The target is a bacterial DUF3363 domain-containing protein.

Target sequence: MRSDGATWLDRRLVHGETADLAPAGFGQQVREAMDQRREHHIEQRDATRNRDGRIFYRRNLLATLREREVARAGAEMAEGKALPFRAAKDGESVSGKFTGTVQITSGKFAIVEKAHEFTLVPWRPVIDRQLGREVMGVVQGGSVSWQLGRQRGLGL

Starting binder: SKAERLAEEIIRRMGGGLDFDEVIRKMDSMDEDELKELESLLARQILEFKELLKVFTGPEARREVRRYIRILERAIKAAKRAERRKERERKRR

All structures and binding outcomes here are computed predictions, not measurements.

## Variant 1

I'm deciding whether to order a binder with aspartate in place of Glu48 and tyrosine in place of Phe56. Glu48 packs on the target's Thr7 and Trp8, hydrogen-bonds to the Trp8 backbone and forms a salt bridge with Arg11. Phe56, in a loop, rests on the target's Phe26, Gln29 and Val30. Should the variant bind better or worse than the starting design?

Prediction: Much worse, so the start remains the running best. Asp48 keeps the same partners. Tyr56 hydrogen-bonds to the target's Gln29 and Val30 backbone but stops packing on Val30. Its hydroxyl may suit this greasy patch poorly, though either substitution could be responsible.

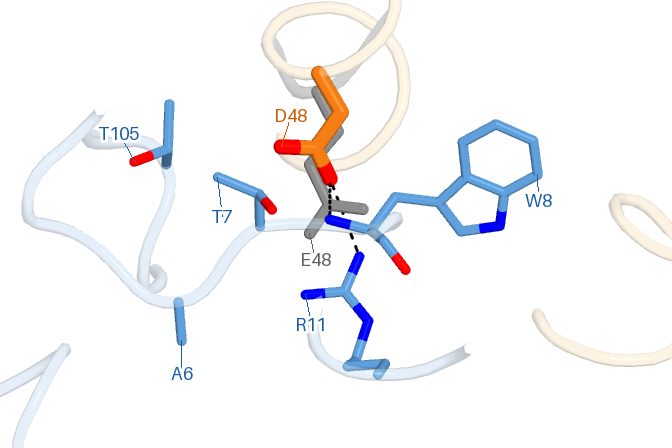
Aspartate in place of Glu48 near the target's Thr7, Trp8 and Arg11, with the old side chain gray, the new one orange and target residues blue. Here and below, any dashes link polar atoms that lie close in one sampled model; the text goes by what most predictions agree on, which may be fewer bonds.

## Variant 2

The binder's Gln45 grazes the target's Trp8 and Arg11, and Tyr68, in helix 4, packs on its Phe26. With histidine in place of Gln45 and arginine in place of Tyr68, do we lose predicted affinity?

Prediction: No, we gain it, and both substitutions carry forward. His45 only brushes Arg11, Arg68 still packs on Phe26, and the binder's Thr57 adds a hydrogen bond to the target's Gln29. That bond may help, but neither substitution can be credited alone.

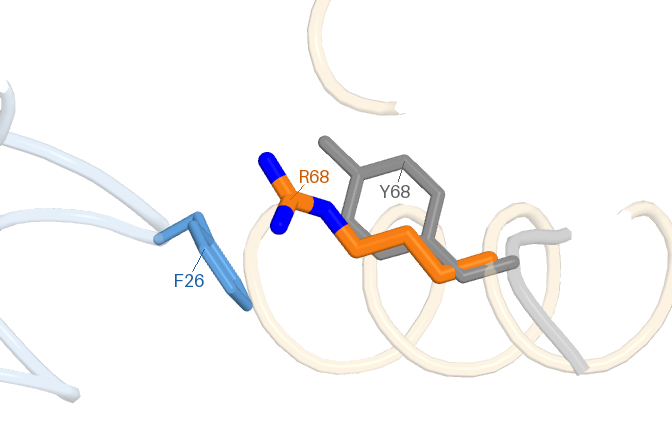
Arginine in place of Tyr68, beside the target's Phe26.

## Variant 3

The binder's Ser40 sits against the target's Lys108 and Trp123, and Phe56 against its Phe26, Gln29 and Val30. Is lysine in place of Ser40, with tyrosine in place of Phe56, an improvement or a regression over the running best?

Prediction: A large regression, with no reliable bound arrangement. A long, positive side chain could crowd and repel Lys108, but Tyr56 is again a suspect.

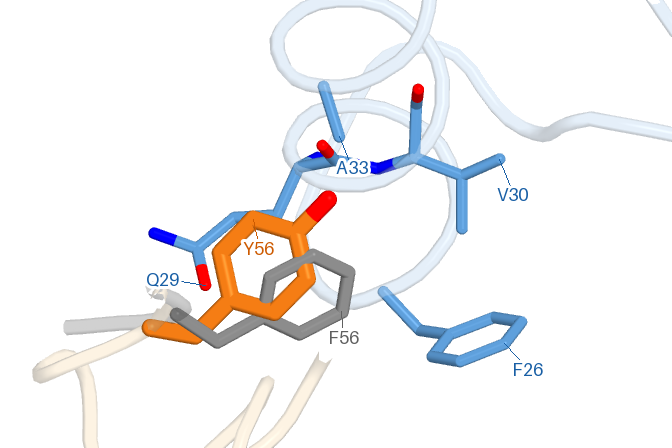
Tyrosine in place of Phe56, laid onto the earlier pose near the target's Phe26, Gln29 and Val30.

## Variant 4

The binder's Leu52, in helix 3, packs on the target's Trp8 and Leu9. Would you keep or drop lysine in place of Leu52?

Prediction: Drop it; modelled binding suffers badly, and the binder finds no convincing placement. The likely cause is the cost of burying a charge against two hydrophobic side chains.

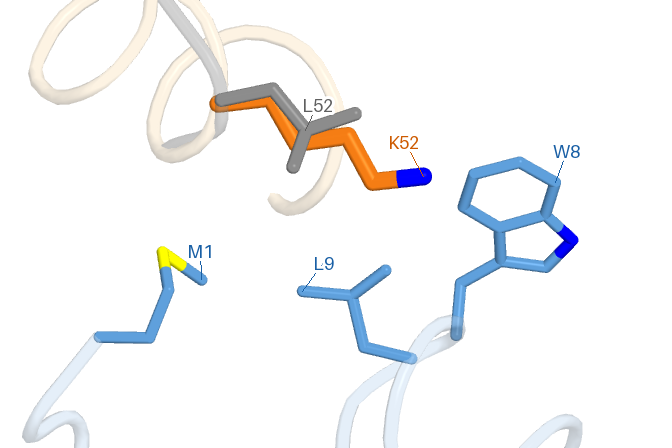
Lysine in place of Leu52, laid onto the earlier pose near the target's Met1, Trp8 and Leu9.

## Variant 5

The binder's Leu47 lies on a target strand, at Gln103 and Ile104. Should tryptophan in place of Leu47 bind better or worse than the running best?

Prediction: Worse; binding drops. Trp47 keeps both contacts and reaches Thr105, and new hydrogen bonds appear elsewhere. However, the binder's Lys36 loses the target's Trp123 and Asp128, and Ser40 loses Lys108. The bulky ring probably levers that end of helix 3 away.

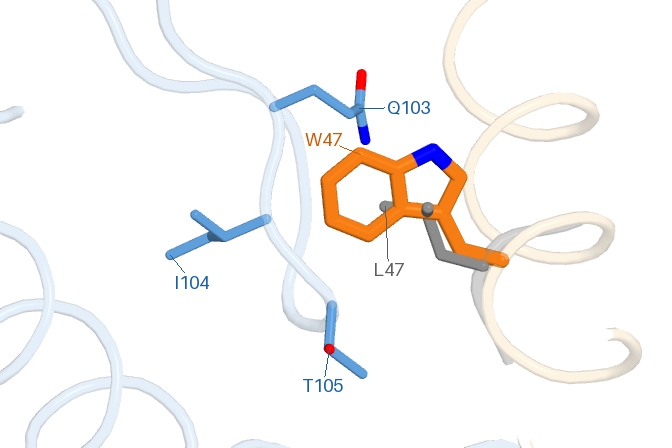
Tryptophan in place of Leu47, by the target's Gln103, Ile104 and Thr105.

## Variant 6

Suppose the binder has lysine in place of Leu47, which touches the target's Gln103 and Ile104, and serine in place of Glu60, which skims its Gly25. Does predicted affinity fall?

Prediction: Yes, it falls. Ser60 stays just as peripheral, while Lys47 holds Gln103 but loses Ile104. That missing hydrophobic contact is the likelier cause.

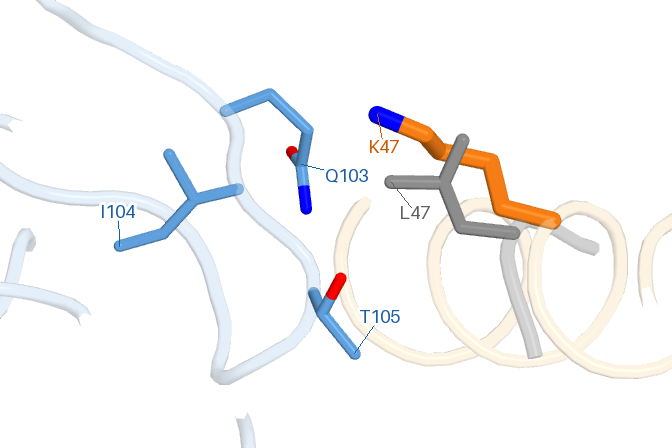
Lysine in place of Leu47, near the target's Gln103, Ile104 and Thr105.

## Variant 7

Next come isoleucine in place of Leu47, the neighbour of the target's Gln103 and Ile104, and aspartate in place of Ala61, which packs on its Gln29. Improvement or regression?

Prediction: A large regression. Ile47 loses Ile104. Asp61 touches the target's Gly25 and Gln29 and hydrogen-bonds to the latter, while the binder's Thr57 loses its bonds to that same glutamine. Aspartate may displace a better partner, and isoleucine's branching may fit less well.

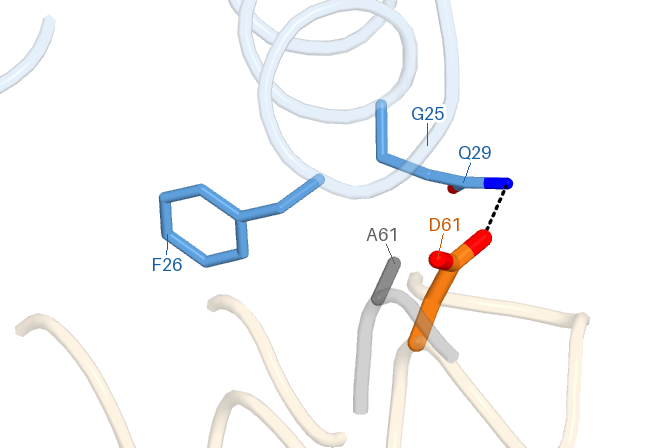
Aspartate in place of Ala61, near the target's Gly25, Phe26 and Gln29.

## Variant 8

The binder's Ala43 packs on the target's Gln103, and Glu60 hardly reaches its Gly25. Would you keep valine in place of Ala43 together with lysine in place of Glu60?

Prediction: Either way; computed binding is about the same, and the running best stands. Val43 still packs on Gln103, and Lys60 makes no lasting contact. Position 43 seems to have a little spare room, and the charge at 60 seems to matter little.

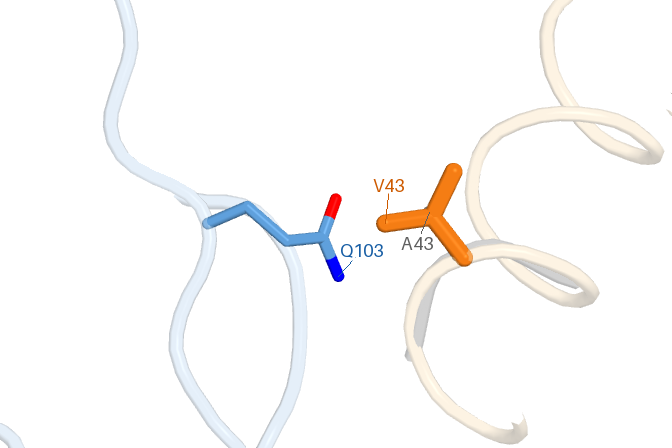
Valine in place of Ala43, beside the target's Gln103.

## Variant 9

I'm considering serine in place of Phe56, which covers the target's Phe26, Gln29 and Val30, plus tyrosine in place of Arg68, which also touches Phe26. Should this bind better or worse?

Prediction: Much worse. Tyr68 packs on Phe26, as it did originally. Ser56 offers only a hydrogen bond to Gln29, and the binder's Leu52 loses the target's Trp8 and Leu9. Removing the ring probably loosens this whole hydrophobic region, though undoing Arg68 may contribute.

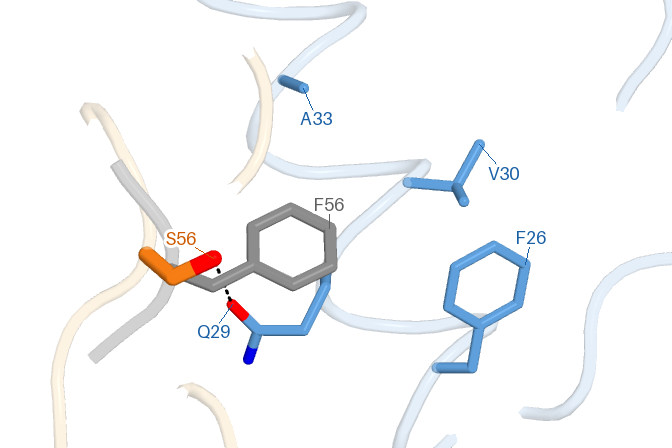
Serine in place of Phe56, near the target's Phe26, Gln29 and Val30.

## Variant 10

If we put glutamine in place of Ser40, which nestles against the target's Lys108 and Trp123, do we lose predicted affinity?

Prediction: Yes, it falls. Gln40 touches the same residues, so the contacts do not explain the loss. Taken with the Lys40 variant, it suggests a space too tight for long side chains.

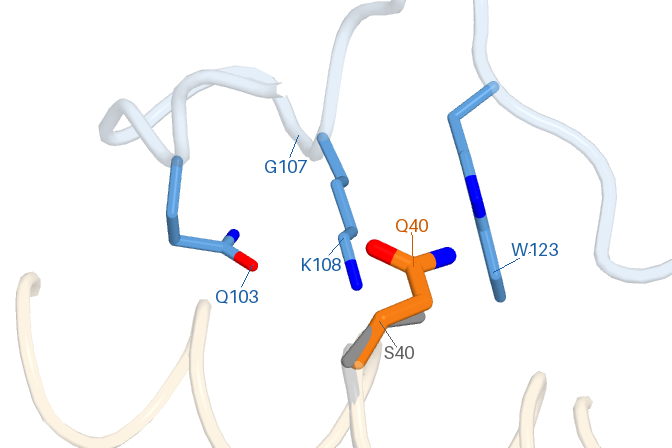
Glutamine in place of Ser40, near the target's Lys108 and Trp123.

## Variant 11

Is tyrosine in place of Leu47, the binder residue on the target's Gln103 and Ile104, an improvement or a regression?

Prediction: A regression. Tyr47 makes no stable contact with the target, and the binder's Lys36 and Ser40 lose the same contacts as with tryptophan. Large rings here appear to unseat the helix.

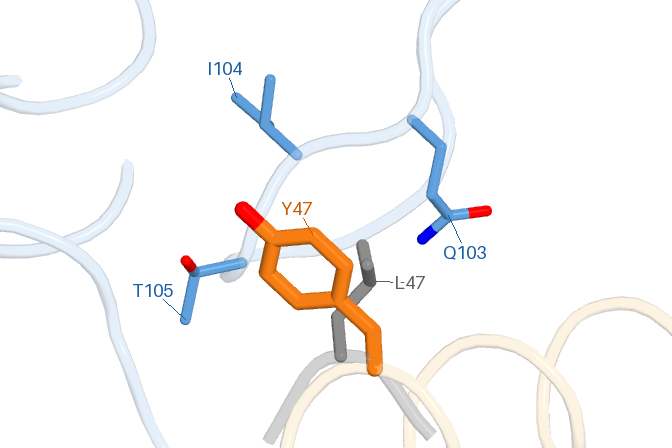
Tyrosine in place of Leu47, with the target's Gln103, Ile104 and Thr105.

## Variant 12

The binder's Asp33 packs on the target's Pro125 and forms a salt bridge with Arg129. Lys36 packs on the target's Trp123 and Pro125 and forms another with Asp128. Would you keep threonine in place of Asp33 along with methionine in place of Lys36?

Prediction: Drop them; modelled binding suffers. The packing survives, but both salt bridges vanish, and the binder's Arg90 now lies near the like-charged Arg129. Charge pairing probably matters here, although the two bridges cannot be weighed separately.

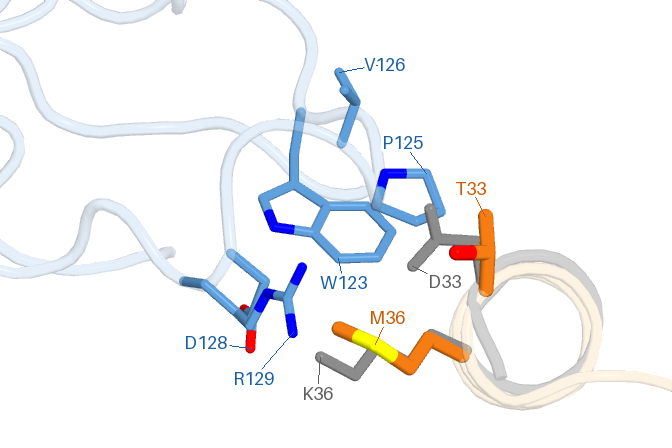
Threonine in place of Asp33 and methionine in place of Lys36, near the target's Trp123, Pro125, Asp128 and Arg129.

## Variant 13

The binder's Glu48 packs on the target's Thr7 and Trp8, bonds to the Trp8 backbone and pairs with Arg11. Should glutamine in place of Glu48 bind better or worse than the running best?

Prediction: Better; binding improves, and Gln48 carries forward. The salt bridge goes, but Gln48 keeps the packing and hydrogen-bonds to the backbone of the target's Ala6, Trp8 and Thr105. The binder's Leu47 also gains Thr105. An amide can donate as well as accept hydrogen bonds, which probably lets it satisfy backbone carbonyls that a carboxylate cannot.

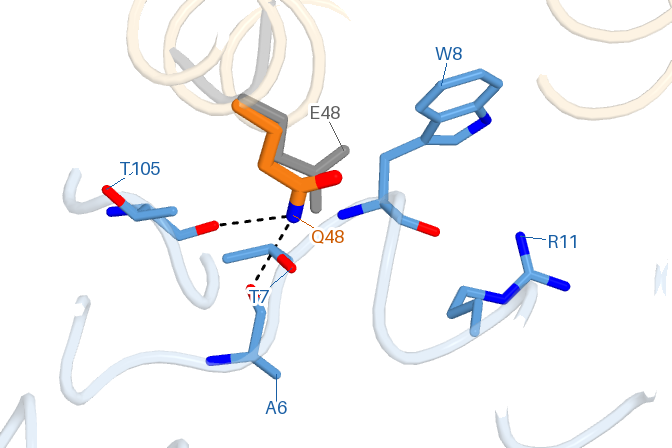
Glutamine in place of Glu48, among the target's Ala6, Thr7, Trp8, Arg11 and Thr105.

## Variant 14

Now take leucine in place of Gln48, which bonds to the backbone of the target's Ala6, Trp8 and Thr105, and tyrosine in place of Phe56, which packs on its Phe26, Gln29 and Val30. Do we lose predicted affinity?

Prediction: Yes, it falls sharply. Leu48 packs on the target's Thr7, Trp8 and Thr105, but its side chain cannot hydrogen-bond. Tyr56 again trades packing on Val30 for a backbone bond, and the binder's Thr57 loses its bonds to Gln29. Both substitutions plausibly hurt.

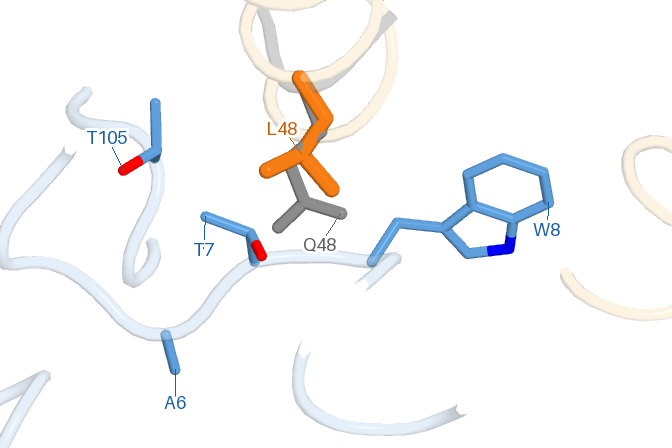
Leucine in place of Gln48, near the target's Ala6, Thr7, Trp8 and Thr105.

## Variant 15

The binder's Ser40 touches the target's Lys108 and Trp123, and Arg44 lies on its Ser106 and Gly107. Is alanine in place of Ser40, with glutamine in place of Arg44, an improvement or a regression?

Prediction: An improvement, and both carry forward. Each keeps its packing, and Gln44 adds a hydrogen bond to the Ser106 backbone. Alanine likely suits the tight space, while glutamine removes a positive charge that sat near the target's Arg11 in the starting design. Their separate contributions are unknown.

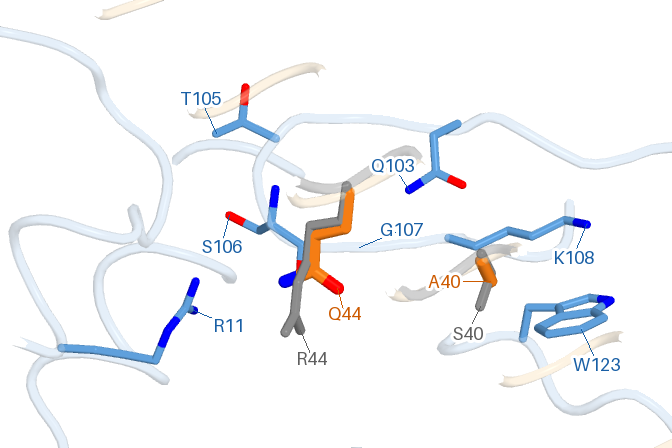
Alanine in place of Ser40 and glutamine in place of Arg44, near the target's Arg11, Ser106, Gly107, Lys108 and Trp123.

## What the target wants

Variant 15 is the best design overall, predicted to bind far better than the start. It carries Ala40, Gln44, His45, Gln48 and Arg68.

Final binder: SKAERLAEEIIRRMGGGLDFDEVIRKMDSMDEDELKELEALLAQHILQFKELLKVFTGPEARREVRRRIRILERAIKAAKRAERRKERERKRR

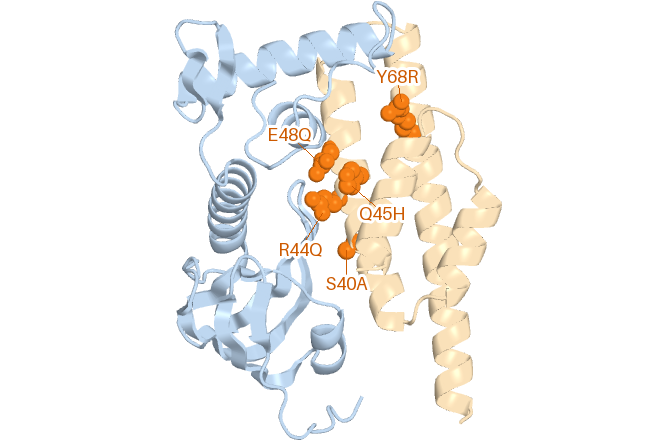
The final complex, with the target pale blue, the binder pale orange and side chains that differ from the start as orange spheres.

The predictions favor hydrophobic anchors in helix 3 and the loop after it: Leu47 on the target's Ile104, Leu52 on its Trp8 and Leu9, and Phe56 on its Phe26 and Val30. Every replacement tried at these positions fares worse, although those at 56 always come with a second substitution.

Around the anchors, they favor a small residue at binder position 40 and neutral amides that bond to the target's backbone at 44 and 48, with the clearest evidence for Gln48. Asp33 and Lys36 supply opposite charges to the target's Arg129 and Asp128. His45 and Arg68 help as a pair, while positions 43 and 60 seem tolerant.

The predictions argue against large rings at binder position 47, a charge at 52, hydroxyls at 56, long side chains at 40, and changes that pull Thr57 away from the target's Gln29.